Student: The target is an acylphosphatase from Actinomycetaceae: MSGDQYLKAVDVVVRGHVQGVGFRYRTMWAADEQGVAGWVRNEYDGSVKIHVEGVEHRVDMFLQTLRRGFPGARVSRLETSRSTPEGLRDFKVVY

The starting binder is a nanobody: QVQLQESGGGLVQAGGSLRLSCAASGSTSSPPLMGWYRQAPGKQREFVAISYRDLTGYAGSVKGRFTISRDNAKNTVYLQMNSLEPEDTAVYYCNVISRGRYYWGQGTQVTVSA

This is the structural model for those sequences.
Amino acid sequence: MSGDQYLKAVDVVVRGHVQGVGFRYRTMWAADEQGVAGWVRNEYDGSVKIHVEGVEHRVDMFLQTLRRGFPGARVSRLETSRSTPEGLRDFKVVY
Amino acid sequence: QVQLQESGGGLVQAGGSLRLSCAASGSTSSPPLMGWYRQAPGKQREFVAISYRDLTGYAGSVKGRFTISRDNAKNTVYLQMNSLEPEDTAVYYCNVISRGRYYWGQGTQVTVSA
Repeated sequence: MSGDQYLKAVDVVVRGHVQGVGFRYRTMWAADEQGVAGWVRNEYDGSVKIHVEGVEHRVDMFLQTLRRGFPGARVSRLETSRSTPEGLRDFKVVY
Repeated sequence: QVQLQESGGGLVQAGGSLRLSCAASGSTSSPPLMGWYRQAPGKQREFVAISYRDLTGYAGSVKGRFTISRDNAKNTVYLQMNSLEPEDTAVYYCNVISRGRYYWGQGTQVTVSA
């Protein structure tokens, strides 16, 4: 089926030096650039948790941006798992 | 291409204040993500503050003392630095992301004496 767009949802745990370094706000920027929805949250264990959903290609580009990292942050590992779309319409920093 | 010009650095006594400015010139077609970073001698460049849309964020070490703001008409971001401490001594860099590209200024020195 040429031209079909597939929806994808992914849960992500980001490990490394990723809290207190502007990571959540740069994640929101990355989500806005790709037009994907979801949320990002600091976790008490020092990781950042993300839920992202949207058109599959756009979700994949968003994940690639996270793997490259952001200034002042150091991503040691992205742990991804497939998730179920929640029907979200925007991307938010949550607390 | 975006070019950045920082200004406002200098020498100040502990407890004092400085205001940094970063003017962006060139084409910015989407809401830019703008931020401040700093690098002290012998240390890695570290995050200070970030502004995107209506949201701001700060490093824990500067929260409550530093305020980031923007003038979108002038494509300028500001960093108001109050209650300065010797540990704030660093070269401060402006950073802008526009259309997926990172732009850095050349930096402005801030020196806080005891």

Where do they meet?

Tutor: Mainly along a target helix carrying Tyr25, Arg26, Met28, Trp29 and Asp32, and at target loops holding Gly20 to Gly22 and Pro71. Numbering is sequential along each chain, not an antibody scheme. Structures and binding changes alike are computed, not measured: they reflect how a prediction model rates each variant's interface. We compare each variant with the best so far, the parent sequence.

Student: What happens with L33G and I97V in the binder?

Tutor: The predicted effect is negative. Leu33 in CDR1 and Ile97 in CDR3 both rest against the target's Arg26 and Trp29, and the variant has no reliable pose. Shrinking both may remove too much hydrophobic surface.

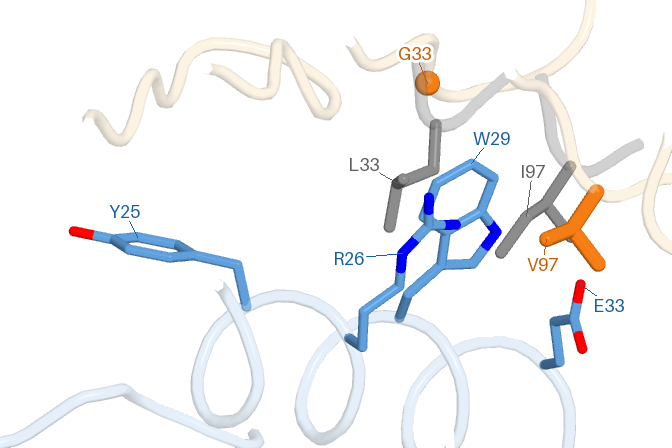
I97V and L33G near target Arg26 and Trp29, with old side chains gray, new ones orange and target residues blue. Dashes in these pictures mark polar contacts in a single prediction; the description keeps to bonds found in a majority of the models.

Student: And L33M with R99H?

Tutor: This pair has a negative predicted effect. Met33 still meets target Arg26 and Trp29, and framework Tyr37 adds packing against Arg26. CDR3 position 99 makes no lasting contact either way, so the contacts don't explain the decline.

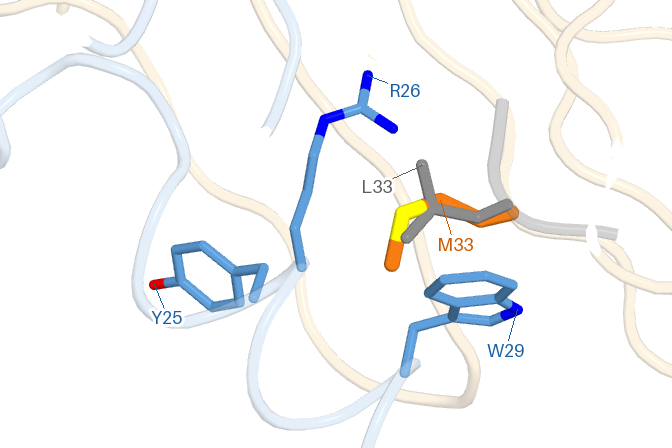
L33M beside target Tyr25, Arg26 and Trp29.

Student: What about S30T, Y52R and T56I?

Tutor: Strongly negative in the prediction, with no dependable pose. The binder's Ser30 has no steady contact and Thr56 only grazes target Tyr25. But Tyr52, in CDR2, lies against target Met28, Trp29 and Asp32 and hydrogen-bonds to Asp32, making its loss the likeliest cause.

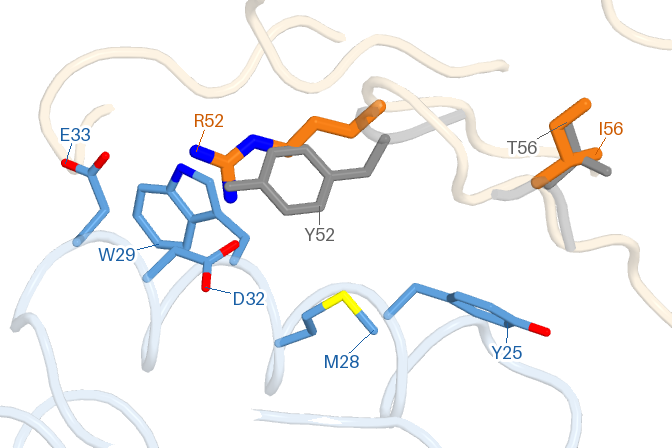
Y52R and T56I, laid onto the parent's pose, near target Tyr25, Met28, Trp29 and Asp32.

Student: How do Y52K, N95Q and Y102T fare?

Tutor: The predicted effect is large and negative, and the binder cannot be placed confidently. Besides Tyr52, this changes CDR3's Asn95, which hydrogen-bonds to target Arg26, and Tyr102, which leans on target Pro71. Lysine could pair with Asp32 but offers no ring for packing.

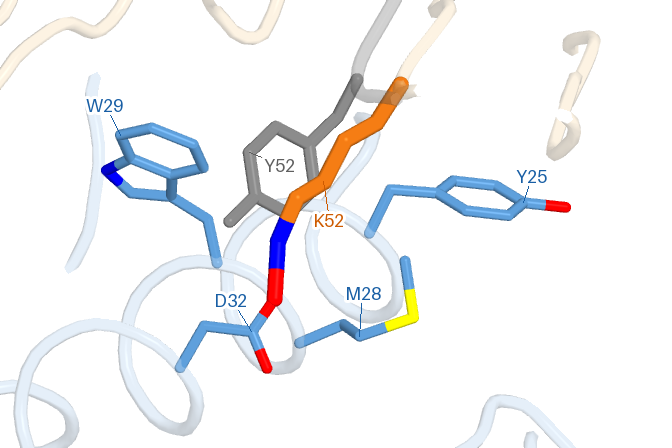
Y52K near target Met28, Trp29 and Asp32.

Student: Suppose we take Y52Q, I97V and R99Y.

Tutor: That is predicted to be sharply negative, with an uncertain pose. Glutamine can hydrogen-bond, but it lacks the binder tyrosine's flat face, while Val97 offers less surface to target Trp29. Both may matter.

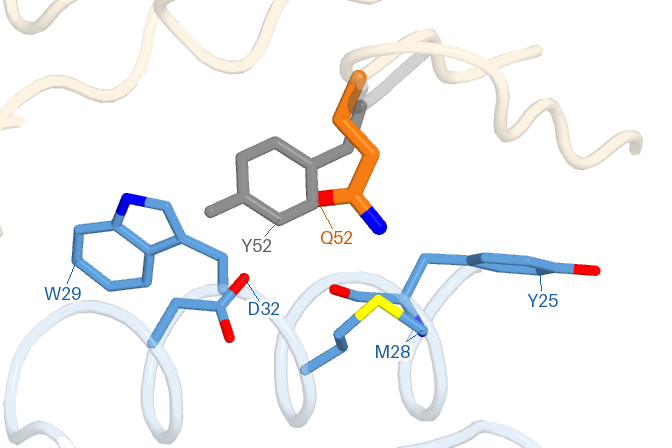
Y52Q, laid onto the parent's pose, beside target Met28, Trp29 and Asp32.

Student: What do Y52H and Y102F do?

Tutor: Their predicted effect is strongly negative, and no clear pose emerges. Phe102 keeps the ring that met target Pro71, so suspicion falls on the binder's His52, which is shorter and may not reach target Asp32.

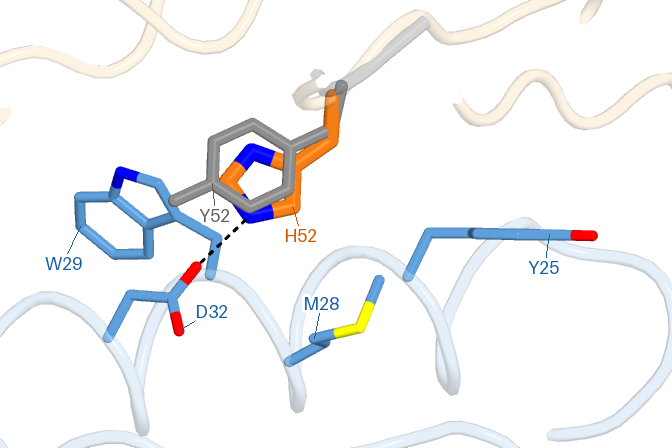
Y52H with target Met28, Trp29 and Asp32.

Student: And I50Q, Y52M and I97W?

Tutor: A large negative effect is predicted, without a trustworthy pose. CDR2's Ile50, which sits against target Tyr25 and Arg26, turns polar. The binder also loses Tyr52's hydroxyl and gains considerable bulk at 97, so the causes are inseparable.

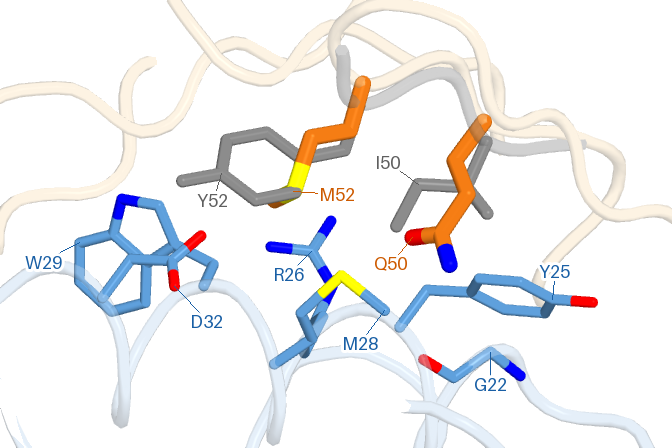
Y52M and I50Q, laid onto the parent's pose, near target Tyr25, Arg26, Met28 and Asp32.

Student: What about L33Y with T56L?

Tutor: Heavily negative, by prediction, and the pose is unresolved. Since binder position 56 is peripheral, a plausible reading is that tyrosine fits poorly in Leu33's space against target Arg26 and Trp29.

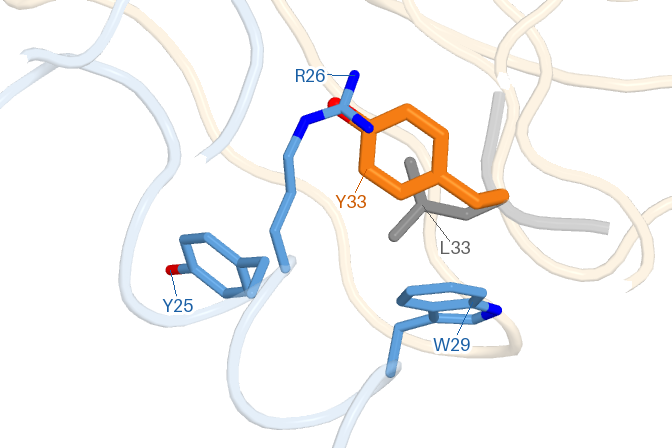
L33Y, laid onto the parent's pose, beside target Tyr25, Arg26 and Trp29.

Student: How about G57S, I97L and G100S?

Tutor: The predicted effect is negative. In CDR2, Ser57 packs against target Tyr25, which glycine only brushed, and CDR3's Ser100 skims target Trp29 and Glu33. Binder Tyr37 gains packing on target Arg26, but Leu97 meets only Trp29, and framework Phe47 loses target Gly20. Those losses may outweigh the gains.

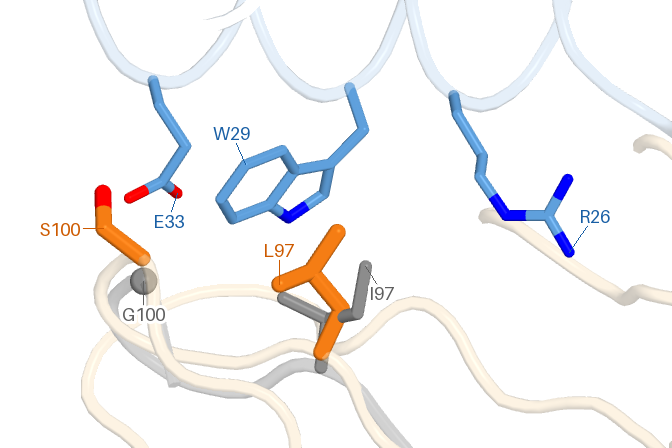
I97L and G100S near target Arg26, Trp29 and Glu33.

Student: What comes of G57W, I97R and Y102M?

Tutor: A steeply negative predicted effect, with no reliable pose. The binder's Arg97 would put positive charge near target Arg26, which may repel it. Trp57 also adds bulk by target Tyr25, and Met102 removes a ring from target Pro71.

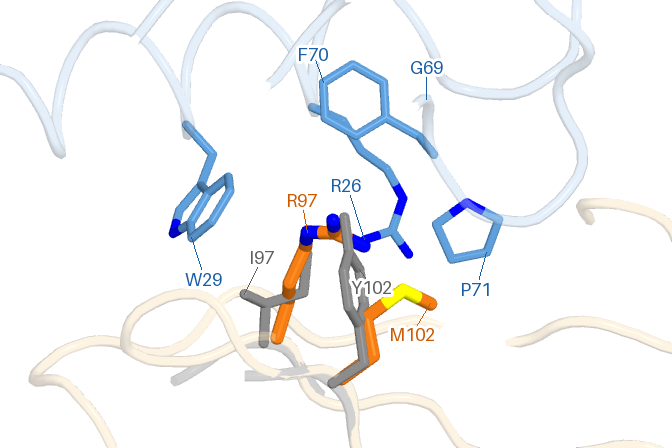
I97R and Y102M, laid onto the parent's pose, near target Arg26, Trp29 and Pro71.

Student: And L33I, I97L and Y102W?

Tutor: The prediction is strongly negative, and the placement is uncertain. The binder's isomer swaps keep hydrophobicity but move the branch points facing target Arg26 and Trp29. Shape may matter there, or Trp102 may crowd target Pro71.

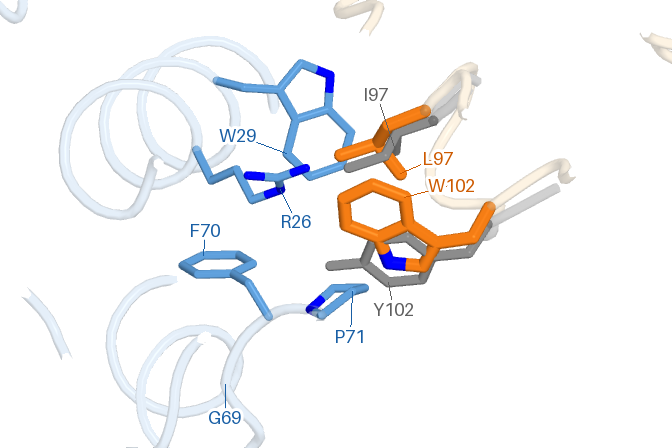
Y102W and I97L near target Arg26, Trp29 and Pro71.

Student: What about L33I, Y52W and N95G?

Tutor: Together they have a large negative predicted effect and no convincing pose. The binder's Trp52 is aromatic but lacks the hydroxyl that bonded to target Asp32, Gly95 has no side chain for target Arg26, and Ile33 reshapes the packing nearby.

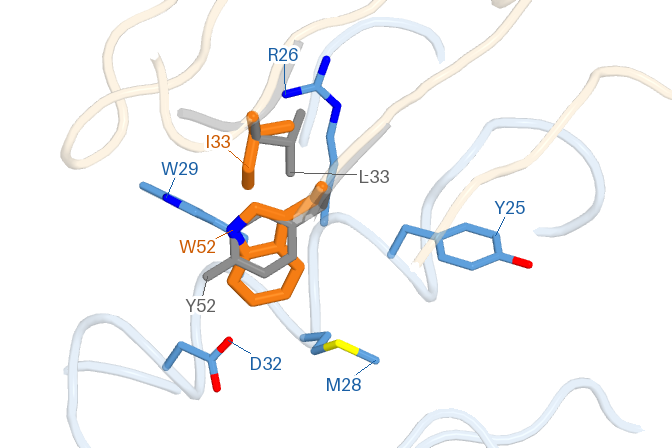
Y52W and L33I, laid onto the parent's pose, near target Arg26, Trp29 and Asp32.

Student: What happens with R99S and G100D?

Tutor: The predicted effect is about neutral, so the parent sequence stays. Binder position 99 still has no steady partner, and Asp100 only brushes target Trp29, as glycine did. Charge seems to matter little at this edge.

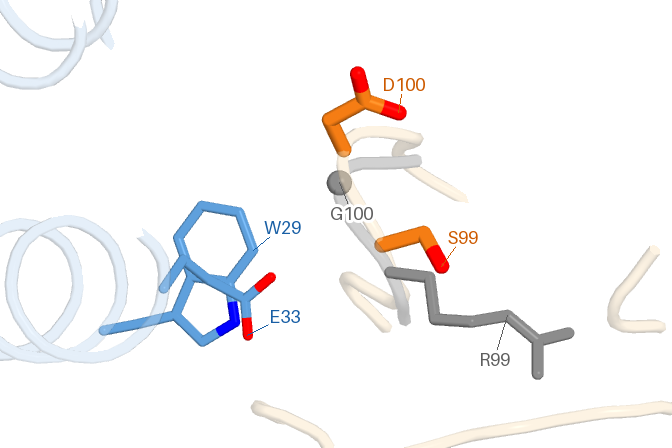
G100D and R99S near target Trp29 and Glu33.

Student: And I50W, Y52M and N95D?

Tutor: Strongly negative as predicted, with the pose in doubt. The binder's Asp95 could in principle attract target Arg26, but any benefit may be hidden by Trp50's bulk near target Tyr25 and the loss of Tyr52.

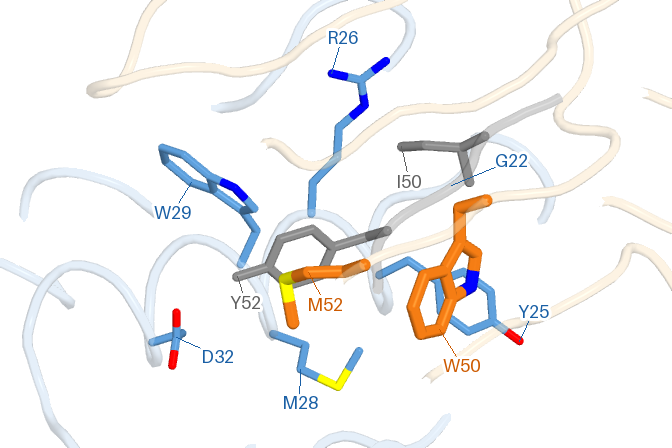
Y52M and I50W near target Tyr25, Arg26, Met28 and Asp32.

Student: How do L55W and I97Y fare?

Tutor: Their predicted effect is very negative, and no firm pose results. CDR2's Leu55 lies against target Tyr25 and Met28, and binder Ile97 against Arg26 and Trp29. Large rings in both places may hold the binder off the helix.

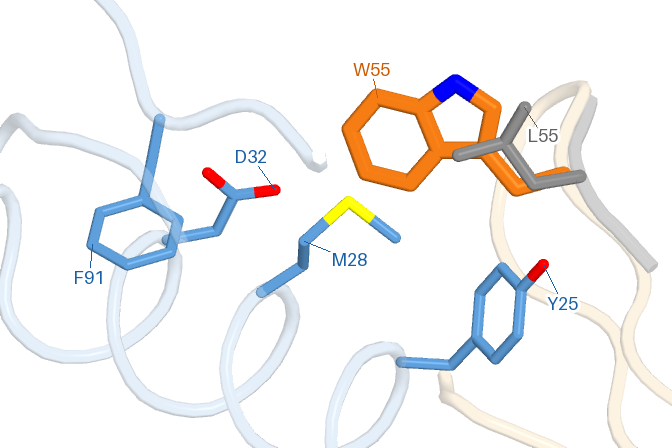
L55W near target Tyr25, Met28, Asp32 and Phe91.

Student: What about P31I, G57D and Y102D?

Tutor: The predicted effect is strongly positive, and this becomes the parent sequence. The binder's Asp57 forms a salt bridge with target Arg24 and packs against Tyr25. Asp102 trades contact with target Pro71 for a salt bridge to Arg26. CDR1 position 31 has no steady contact before or after.

Binder Ile50 stops packing against Arg26, and Tyr52 against Asp32, though its hydrogen bond remains. Pairing carboxylates with the target's arginines probably drives the gain, but no substitution is tested alone.

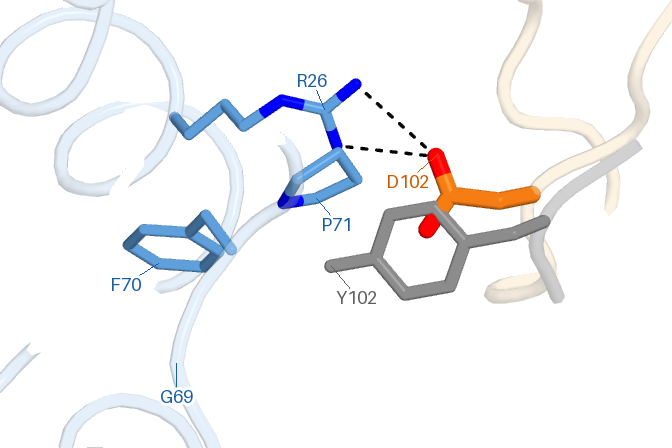
Y102D with target Arg26, Phe70 and Pro71.

Student: From that parent, what do Y52G and G100S do?

Tutor: They have a large negative predicted effect. The binder's Gly52 loses its hold on target Met28, Trp29 and Asp32. Binder Arg53 also loses its salt bridge to Asp32, Leu55 its contact with Met28, and Leu33 its contact with target Arg26. Ser100 gains a hydrogen bond to target Glu33 and Ile97 regains Arg26, apparently too little to compensate. Tyr52 may therefore help position its neighbours.

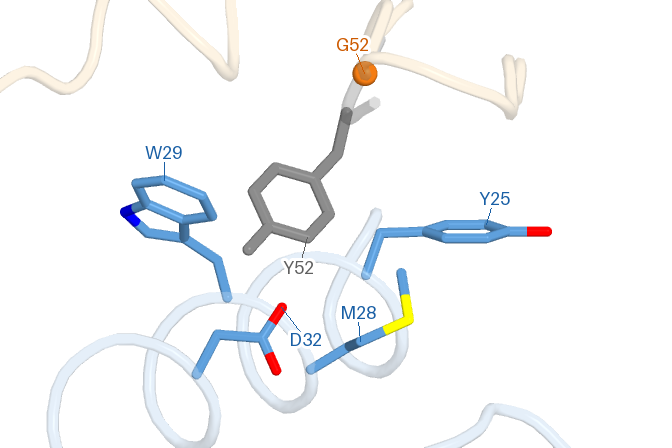
Y52G beside target Met28, Trp29 and Asp32.

Student: And L55G with I97G?

Tutor: The predicted effect is positive, so both carry forward into a new parent sequence. The binder's Gly55 gives up target Met28 and only skims Tyr25, while Gly97 just brushes Trp29. Yet binder Tyr52 packs against target Asp32 again, Arg53 hydrogen-bonds to the backbone of target Phe91, and Gly100's backbone bonds to target Glu33. Less bulk or more flexibility may let the loops settle better, though neither glycine can take the credit alone.

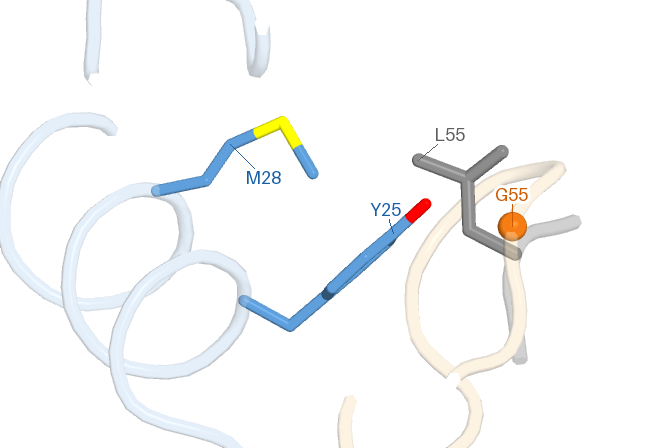
L55G near target Tyr25 and Met28.

Student: What about G97L and S98V?

Tutor: Essentially neutral in the prediction, so the parent sequence is kept. The binder's Leu97 restores packing against target Trp29, while Val98 loses serine's faint touch there. Binder Tyr37 gains a hydrogen bond to target Pro71's backbone and Arg53 a salt bridge to target Asp90, but Gly100 loses its bond to Glu33. The changes seem to balance, suggesting glycine isn't essential at 97.

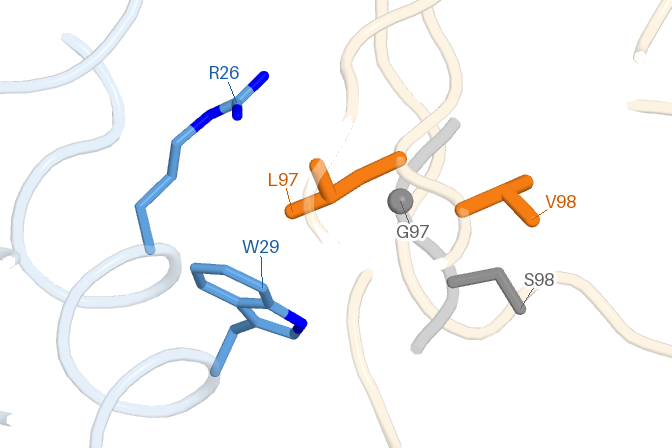
G97L and S98V near target Arg26 and Trp29.

Student: Which design is best overall?

Tutor: The one carrying P31I, L55G, G57D, I97G and Y102D. It has a confidently modelled interface and a large positive predicted effect relative to the start.

Its sequence is: QVQLQESGGGLVQAGGSLRLSCAASGSTSSIPLMGWYRQAPGKQREFVAISYRDGTDYAGSVKGRFTISRDNAKNTVYLQMNSLEPEDTAVYYCNVGSRGRDYWGQGTQVTVSA

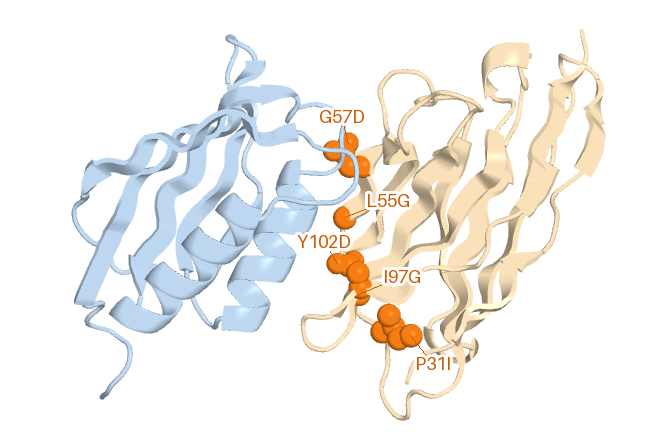
The final complex, target pale blue and binder pale orange, with side chains that differ from the start as orange spheres.

Student: So what does this target want from a binder?

Tutor: The predictions favor acidic side chains at binder positions 57 and 102, facing target Arg24 and Arg26, with Tyr37 and Asn95 also hydrogen-bonding to Arg26. They favor tyrosine at 52, its ring against target Met28 and Trp29 and its hydroxyl toward Asp32, backed by Arg53's positive charge. Every variant replacing Tyr52 fares far worse, though always with other substitutions present.

Hydrophobic support comes from binder Leu33 against target Arg26 and Trp29, Ile50 against Tyr25, Phe47 over Gly20 to Gly22, and Tyr37 and Trp104 against Pro71. Glycine suits binder position 55, and glycine or leucine suits 97 in the improved background, while 99 appears tolerant. The predictions argue against replacing Tyr52 or Leu33 and, more tentatively, against positive charge at 97 or large aromatics at 50, 55, 57 or 97.